# Nanobody design against a PD(D/E)XK endonuclease domain

A tryptophan offered its broad ring from a loop of the target, a PD(D/E)XK endonuclease domain-containing protein from an Anaerolineae bacterium. Nearby lay a lysine, several arginines and a short run of glycines. The binder was a nanobody, with three recognition loops, CDR1 to CDR3. All structures and binding effects described here were computed, not measured.

Target sequence: MDHERDKDDPLYWQMRQETDEFLRRQRWWWAHYQNSTLKNKRQIESQQLSHQAEQVVDALIRQMGYRTQTTTHKCPFDLWVQDEAGRAVKVEVKISRFHRLKKGGGRYQCDVRHHDQADLLVFIARNGQDWPFVIPMNHIEPRRNIAIWSFHPEAYGGQWARYLEAWEHLHQAIEAAAERPWQLRLL

Starting nanobody: DVQLVESGGGLVNPGGSLRLSCAASGRTSDIVATGWFRQAPGKEREFVVAIDDDGFTDDAVSLEGRFTISRDNAKNTVYLQINSLRPEDTAVYYCASWVPRPGGFDLVEADADYWGQGTLVTVSS

Numbering is sequential along each chain and follows no antibody scheme. Changed residues always belong to the nanobody, and the partners they touch belong to the target. Each trial was made on the running best and compared with it.

## Trial 1: D53E, D58Y and L107V

In CDR2, Asp53 formed a salt bridge with the target's Lys103, while Asp58 grazed Arg144 and Asn145. Leu107 in CDR3 lay against the target's Trp149. Together, the changes were expected to reduce affinity. The variant could not be placed reliably, although a shorter valine may have covered the tryptophan less well.

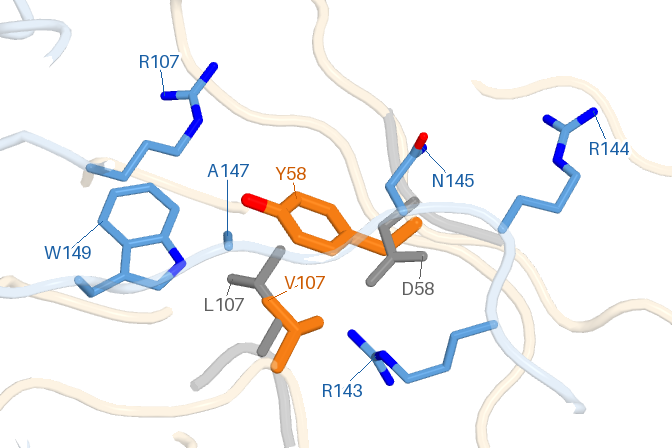
D58Y and L107V near Arg144, Asn145 and Trp149, with old side chains gray, new ones orange and target residues blue. The close-ups each come from a single predicted structure, whose polar contacts are dashed; the discussion ignores those that don't recur across predictions.

## Trial 2: D52L, D53E and D106I

Asp52 in CDR2 paired with the target's Arg107 and touched Trp149, Asp53 paired with Lys103, and Asp106 in CDR3 rested on Tyr156 and Gly158. The variant was predicted to bind more weakly. Its pose was uncertain, and none of the changes could be blamed individually.

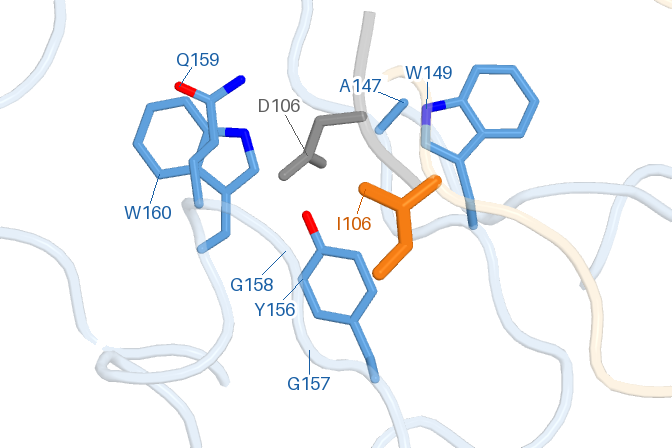
D106I beside the target's Tyr156, Gly158 and Gln159.

## Trial 3: D53H and D106H

Histidines replaced the aspartate bridging to Lys103 and the one resting on Tyr156 and Gly158. By the model, this nanobody was less likely to bind. No dependable pose emerged, so it was unclear whether lost charge or added bulk mattered.

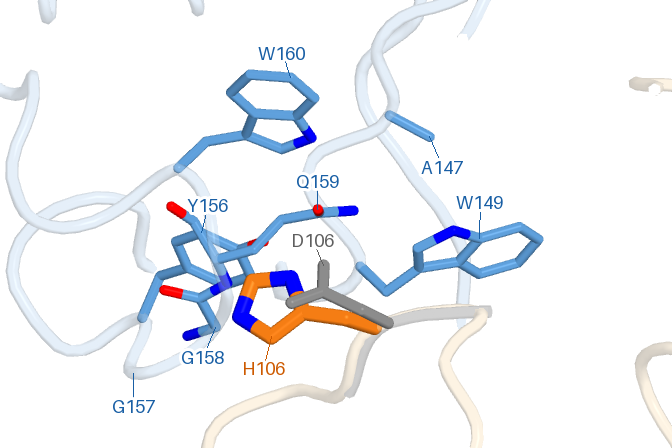
D106H, laid onto the earlier pose, near the target's Tyr156 and Gly158.

## Trial 4: V32T, D54Y and D106Q

Val32 in CDR1 and Asp54 in CDR2 both touched the target's Leu101, and Asp106 met Tyr156 and Gly158. Weaker binding was predicted, and the starting design remained the running best. No trustworthy contacts were available to explain the result.

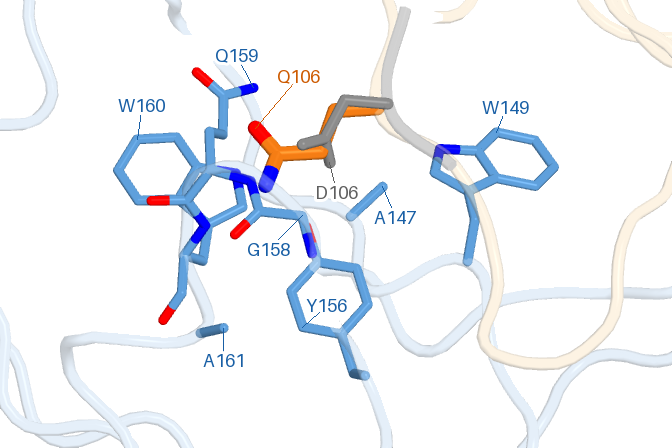
D106Q, laid onto the earlier pose, near the target's Tyr156, Gly158 and Gln159.

## Trial 5: V32S and D52S

Serines replaced Val32, which leaned on Leu101, and Asp52, which met Arg107 and Trp149. The pair was expected to enhance affinity and became the running best.

Ser32 only brushed the target's Leu101, Gly104 and Trp149. Ser52 kept the tryptophan contact without the salt bridge, and the nanobody's Asp54 now paired with Arg107. Smaller side chains may have eased the fit while a neighbor balanced the arginine's charge, but the two effects were not separated.

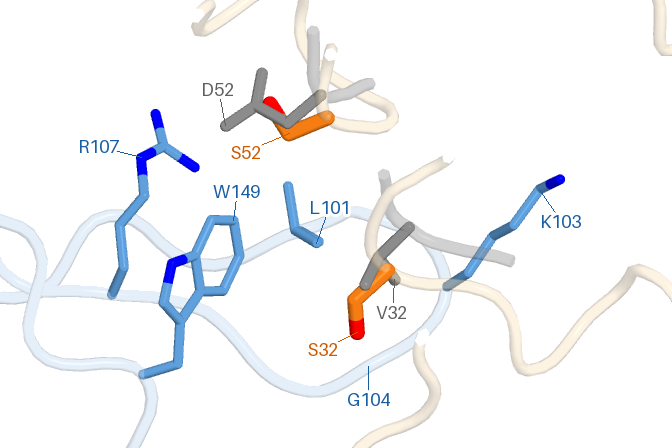
D52S and V32S among the target's Leu101, Arg107 and Trp149.

## Trial 6: S52E and F56N

Ser52 touched Trp149, and Phe56 in CDR2 spread across the target's Arg107, Gln109, Asn145, Ala147 and Trp149. The variant was predicted to bind much more weakly. It had no reliable pose, but asparagine probably could not cover the surface that the flat ring had, and glutamate may have crowded the tryptophan.

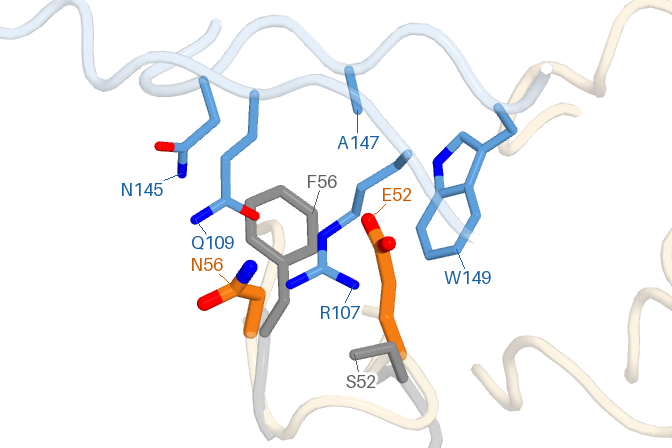
F56N and S52E, laid onto the earlier pose, near the target's Arg107, Gln109 and Trp149.

## Trial 7: D106Y

In the running best, Asp106 hydrogen-bonded to the target's Tyr156 and the backbone of Gln159, and also touched Gly158. Tyrosine alone was expected to reduce affinity sharply. The model could not settle on a pose. A compact hydrogen-bond acceptor seemed to suit this spot, consistent with the earlier losses involving isoleucine, histidine and glutamine.

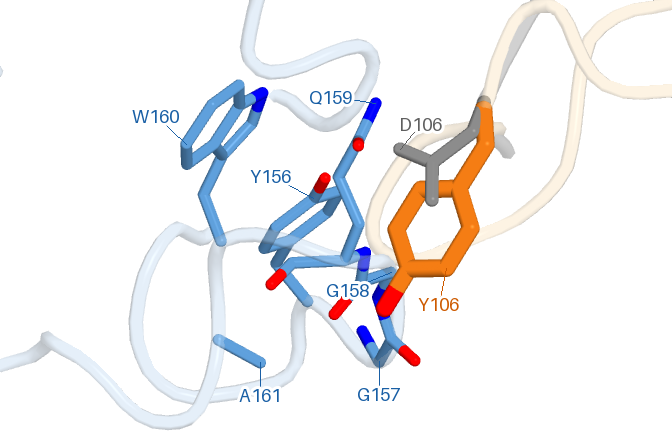
D106Y, laid onto the earlier pose, beside the target's Tyr156, Gly158 and Gln159.

## Trial 8: F56D and G104R

Phe56 covered the patch around the target's Arg107, while the nanobody's Gly104 in CDR3 skimmed Trp149 and Ser150. The model made this variant far less likely to bind and left its placement in doubt. An acid near an arginine may have been poor compensation for the ring, though the bulky new residue in CDR3 could also have been responsible.

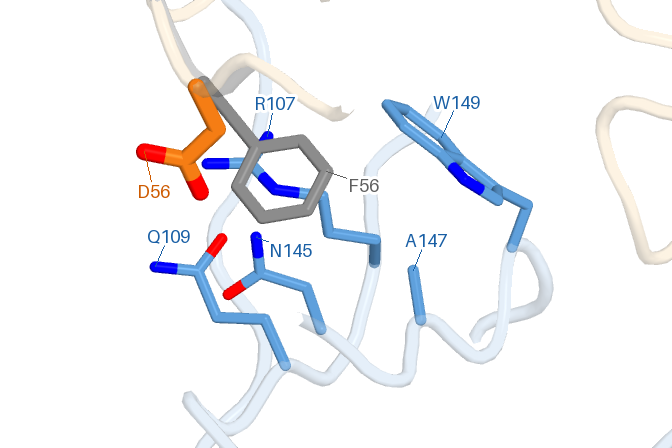
F56D, laid onto the earlier pose, facing the target's Arg107, Ala147 and Trp149.

## Trial 9: D54P and D59G

Asp54 touched Leu101 and formed the salt bridge with Arg107, whereas Asp59, also in CDR2, made only glancing contact with Arg143 and Arg144. Much weaker binding was predicted, with no dependable pose. Removing both acids near arginines may have been costly, and proline and glycine could also have reshaped the loop.

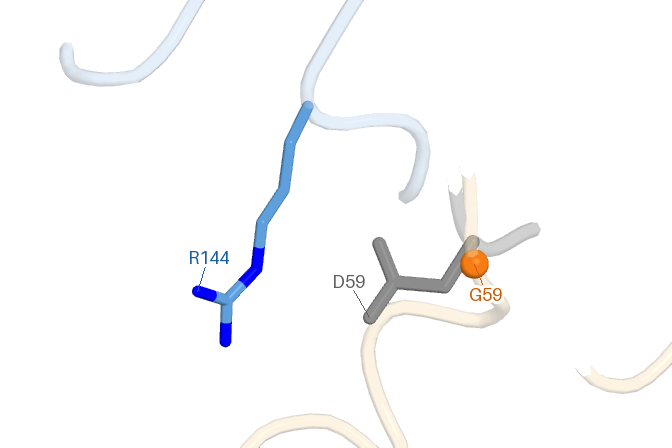
D59G, laid onto the earlier pose, near the target's Arg144.

## Trial 10: S32N, D59Q and G104L

All three original residues made light contacts: Ser32 around Leu101, Asp59 with Arg143 and Arg144, and Gly104 with Trp149 and Ser150. The changes were expected to reduce affinity. Each enlarged a side chain, so crowding was possible, but the pose was too uncertain to show it.

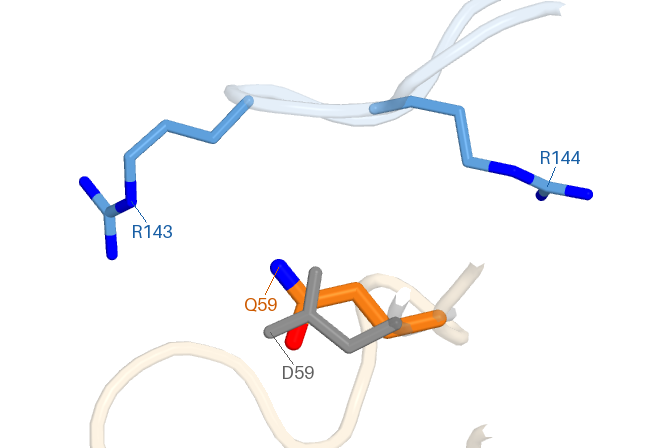
D59Q near the target's Arg143 and Arg144.

## Trial 11: F56D, G103M and G104V

Phe56 lay over the Arg107 patch. In the nanobody's CDR3, Gly103 made a backbone hydrogen bond with the target's Gly157, and Gly104 skimmed Trp149 and Ser150. The variant was predicted to bind far more weakly and could not be placed with confidence. Besides losing the ring, it gave up glycines that may have let the loop turn tightly.

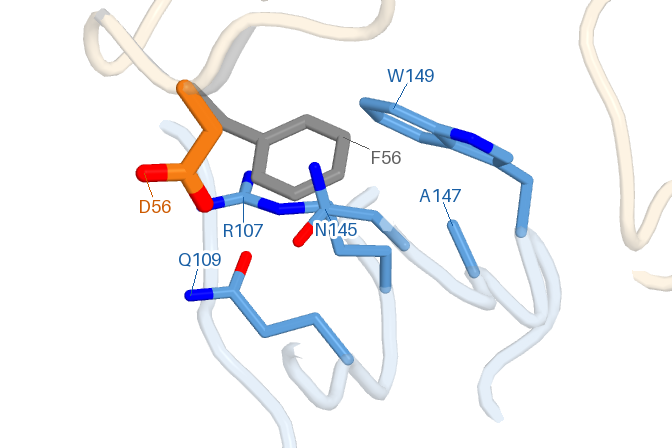
F56D, laid onto the earlier pose, beside the target's Arg107, Gln109 and Asn145.

## Trial 12: D53A

Asp53 touched the target's Leu101 and Lys103 and formed a salt bridge with the lysine. Alanine was expected to enhance affinity greatly, and it joined the two serines in the running best.

Ala53 kept the Leu101 contact. In CDR1, Ser29 now reached Lys103 and Ser32 settled against Trp149. The salt bridge was apparently dispensable in this pose, and trimming the side chain may have let CDR1 approach more closely.

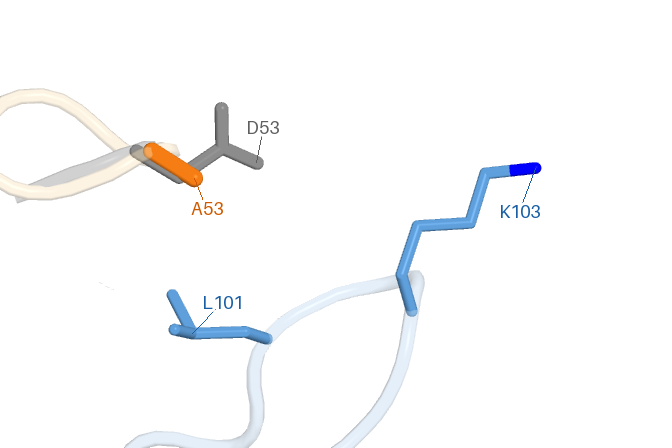
D53A beside the target's Leu101 and Lys103.

## Trial 13: A112V

Ala112 in CDR3 had no persistent contact with the target. With valine there, the nanobody was less likely to bind, by the model. Valine made no lasting contact either, so the interface did not explain the loss.

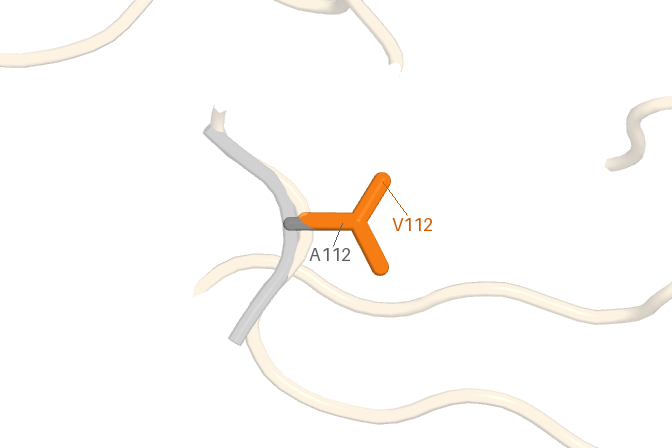
A112V, with no target residue close enough to be drawn.

## Trial 14: S29D, A53D and G104S

Ser29 touched the target's Lys103 and Ala53 touched Leu101, while the nanobody's Gly104 skimmed Trp149 and Ser150. This variant was predicted to bind much more tightly and became the running best.

The pose shifted. Asp29 hydrogen-bonded to Lys103 through its own backbone, the restored Asp53 regained its salt bridge, and Ser104 made a backbone-to-backbone hydrogen bond with the target's Gly105. Ser32 left Trp149 to touch Lys103 and bond to the backbone of the target's Gly104, and Ser52 bonded to Arg107. The nanobody's Thr57 lost its bond to Asn145, and its Pro100 lost contact with Gly105.

The gain probably came from this closer engagement of the target's lysine and glycine stretch, though no single change could be credited. The value of Asp53 seemed to depend on its neighbors and the pose.

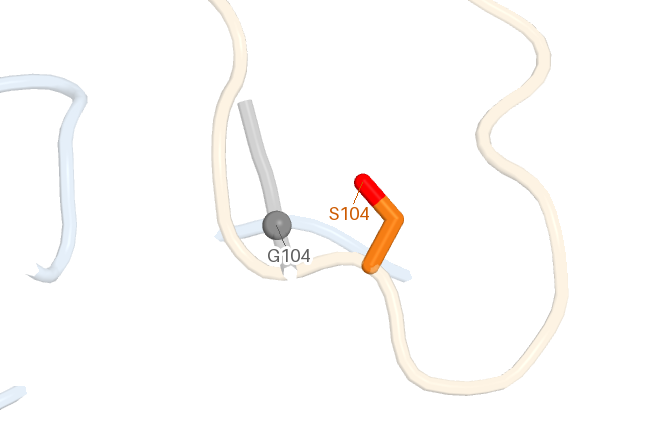
G104S, with the old binder laid onto the new pose and no target residue close enough to be drawn.

## Trial 15: P100L

Pro100 in CDR3 rested on the target's Gly104. Leucine was expected to reduce affinity substantially. It only brushed Leu101, Lys103 and the adjoining glycines, while Ser32 lost its contact with Lys103, Ser52 its bond to Arg107, and Asp58 its contact with Trp149. Proline's compact, rigid ring may have held the loop in a shape that supported the wider interface.

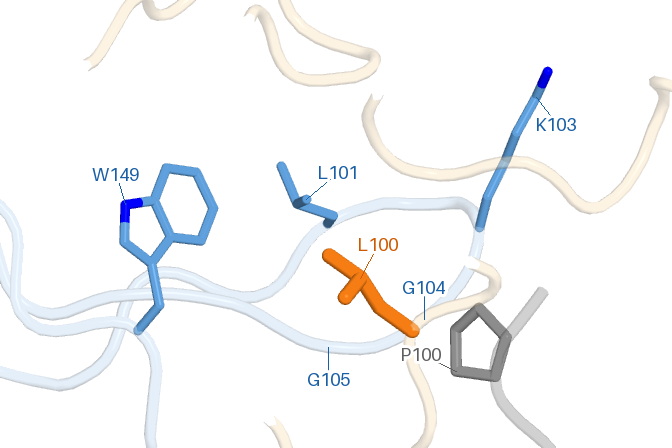
P100L near the target's Leu101, Lys103, Gly104 and Gly105.

## Trial 16: S32V

Ser32 touched Lys103 and hydrogen-bonded to the backbone of the target's Gly104. Restoring the original valine made the nanobody far less likely to bind, by the model.

Val32 lay against Leu101 and Lys103, and the nanobody gained contacts from Ile31 to Lys103 and from Asp106 to Tyr156. However, the hydrogen bonds from position 32 to Gly104, Ser52 to Arg107 and Ser104 to Gly105 disappeared, as did Asp58's contact with Trp149. The position probably needed both serine's small size and its hydroxyl, consistent with the losses in trials that included threonine or asparagine.

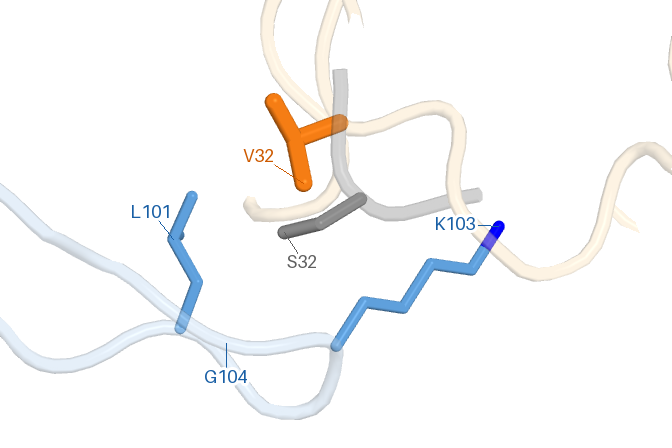
S32V beside the target's Leu101, Lys103 and Gly104.

## Trial 17: D29N, I31Q and F56S

In CDR1, the backbone of Asp29 bonded to Lys103 and Ile31 grazed the same lysine, while Phe56 still covered the Arg107 patch. Much weaker binding was predicted, and no reliable pose was found. Every variant lacking Phe56 had fared poorly, which implicated the ring, although it was never changed alone.

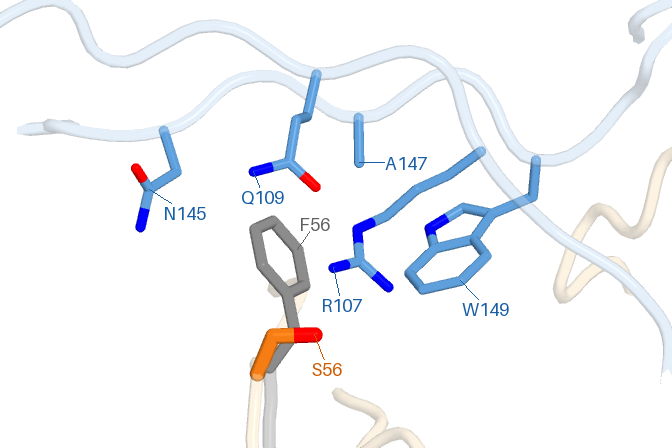
F56S, laid onto the earlier pose, facing the target's Arg107, Asn145 and Trp149.

## Trial 18: P100S

Serine replaced the proline lying against the target's Gly104. The change was expected to reduce affinity, though less severely than leucine.

Ser100 and Ser32 each bonded to the backbone of Lys103, Asp58 paired with Arg144, and Ser104 touched Ser150. In exchange, Ser32 no longer lay against Lys103, Asp53 lost its salt bridge, and Ser104 lost its bond to Gly105. With both a larger and a smaller replacement disfavored, proline's hold on the loop was the likeliest explanation.

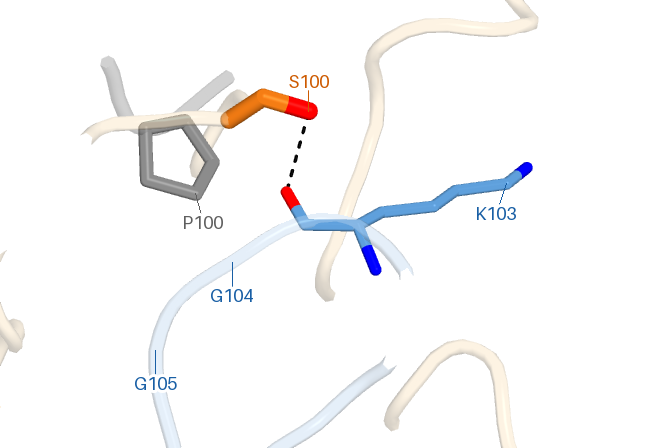
P100S beside the target's Lys103, Gly104 and Gly105.

## The resulting design

The best design came from trial 14 and differed from the start by S29D, V32S, D52S and G104S. It was predicted to bind much more tightly than the starting nanobody, and its interface was modelled with confidence.

Final nanobody: DVQLVESGGGLVNPGGSLRLSCAASGRTDDISATGWFRQAPGKEREFVVAISDDGFTDDAVSLEGRFTISRDNAKNTVYLQINSLRPEDTAVYYCASWVPRPGSFDLVEADADYWGQGTLVTVSS

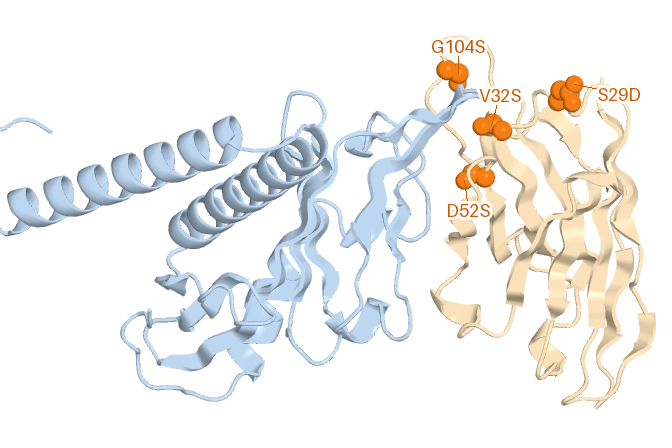
The whole final complex, with the target pale blue, the binder pale orange and the side chains that differ from the start as orange spheres.

## What this target wants from a binder

Around the target's Lys103 and the glycines after it, the predictions favored close approach and backbone hydrogen bonds. Single changes supported serine at binder position 32 and proline at 100. Asp29, Asp53 and Ser104 were favored as a group, although alanine at 53 did better in the earlier pose.

At the target's Arg107 and Trp149, the favored design used a small hydroxyl at 52, an acid at 54 and an aromatic ring at 56, with Asp58 and Leu107 also against the tryptophan. Position 106 appeared to need a compact acceptor, and its aspartate ended up bonded to Ser150 and the backbone of Phe151. The nanobody's Phe105 lay against Phe98, Arg100 and Phe151, and its framework Val61 against Arg143 and Trp160, but neither was varied.

The predictions argued against valine at 32 or 112, tyrosine at 106, and leucine or serine at 100. Less directly, they disfavored polar replacements for Phe56 and bulky residues at 104. Added salt bridges or hydrogen bonds did not guarantee a predicted gain when they came at the expense of contacts with the target's lysine and glycine stretch.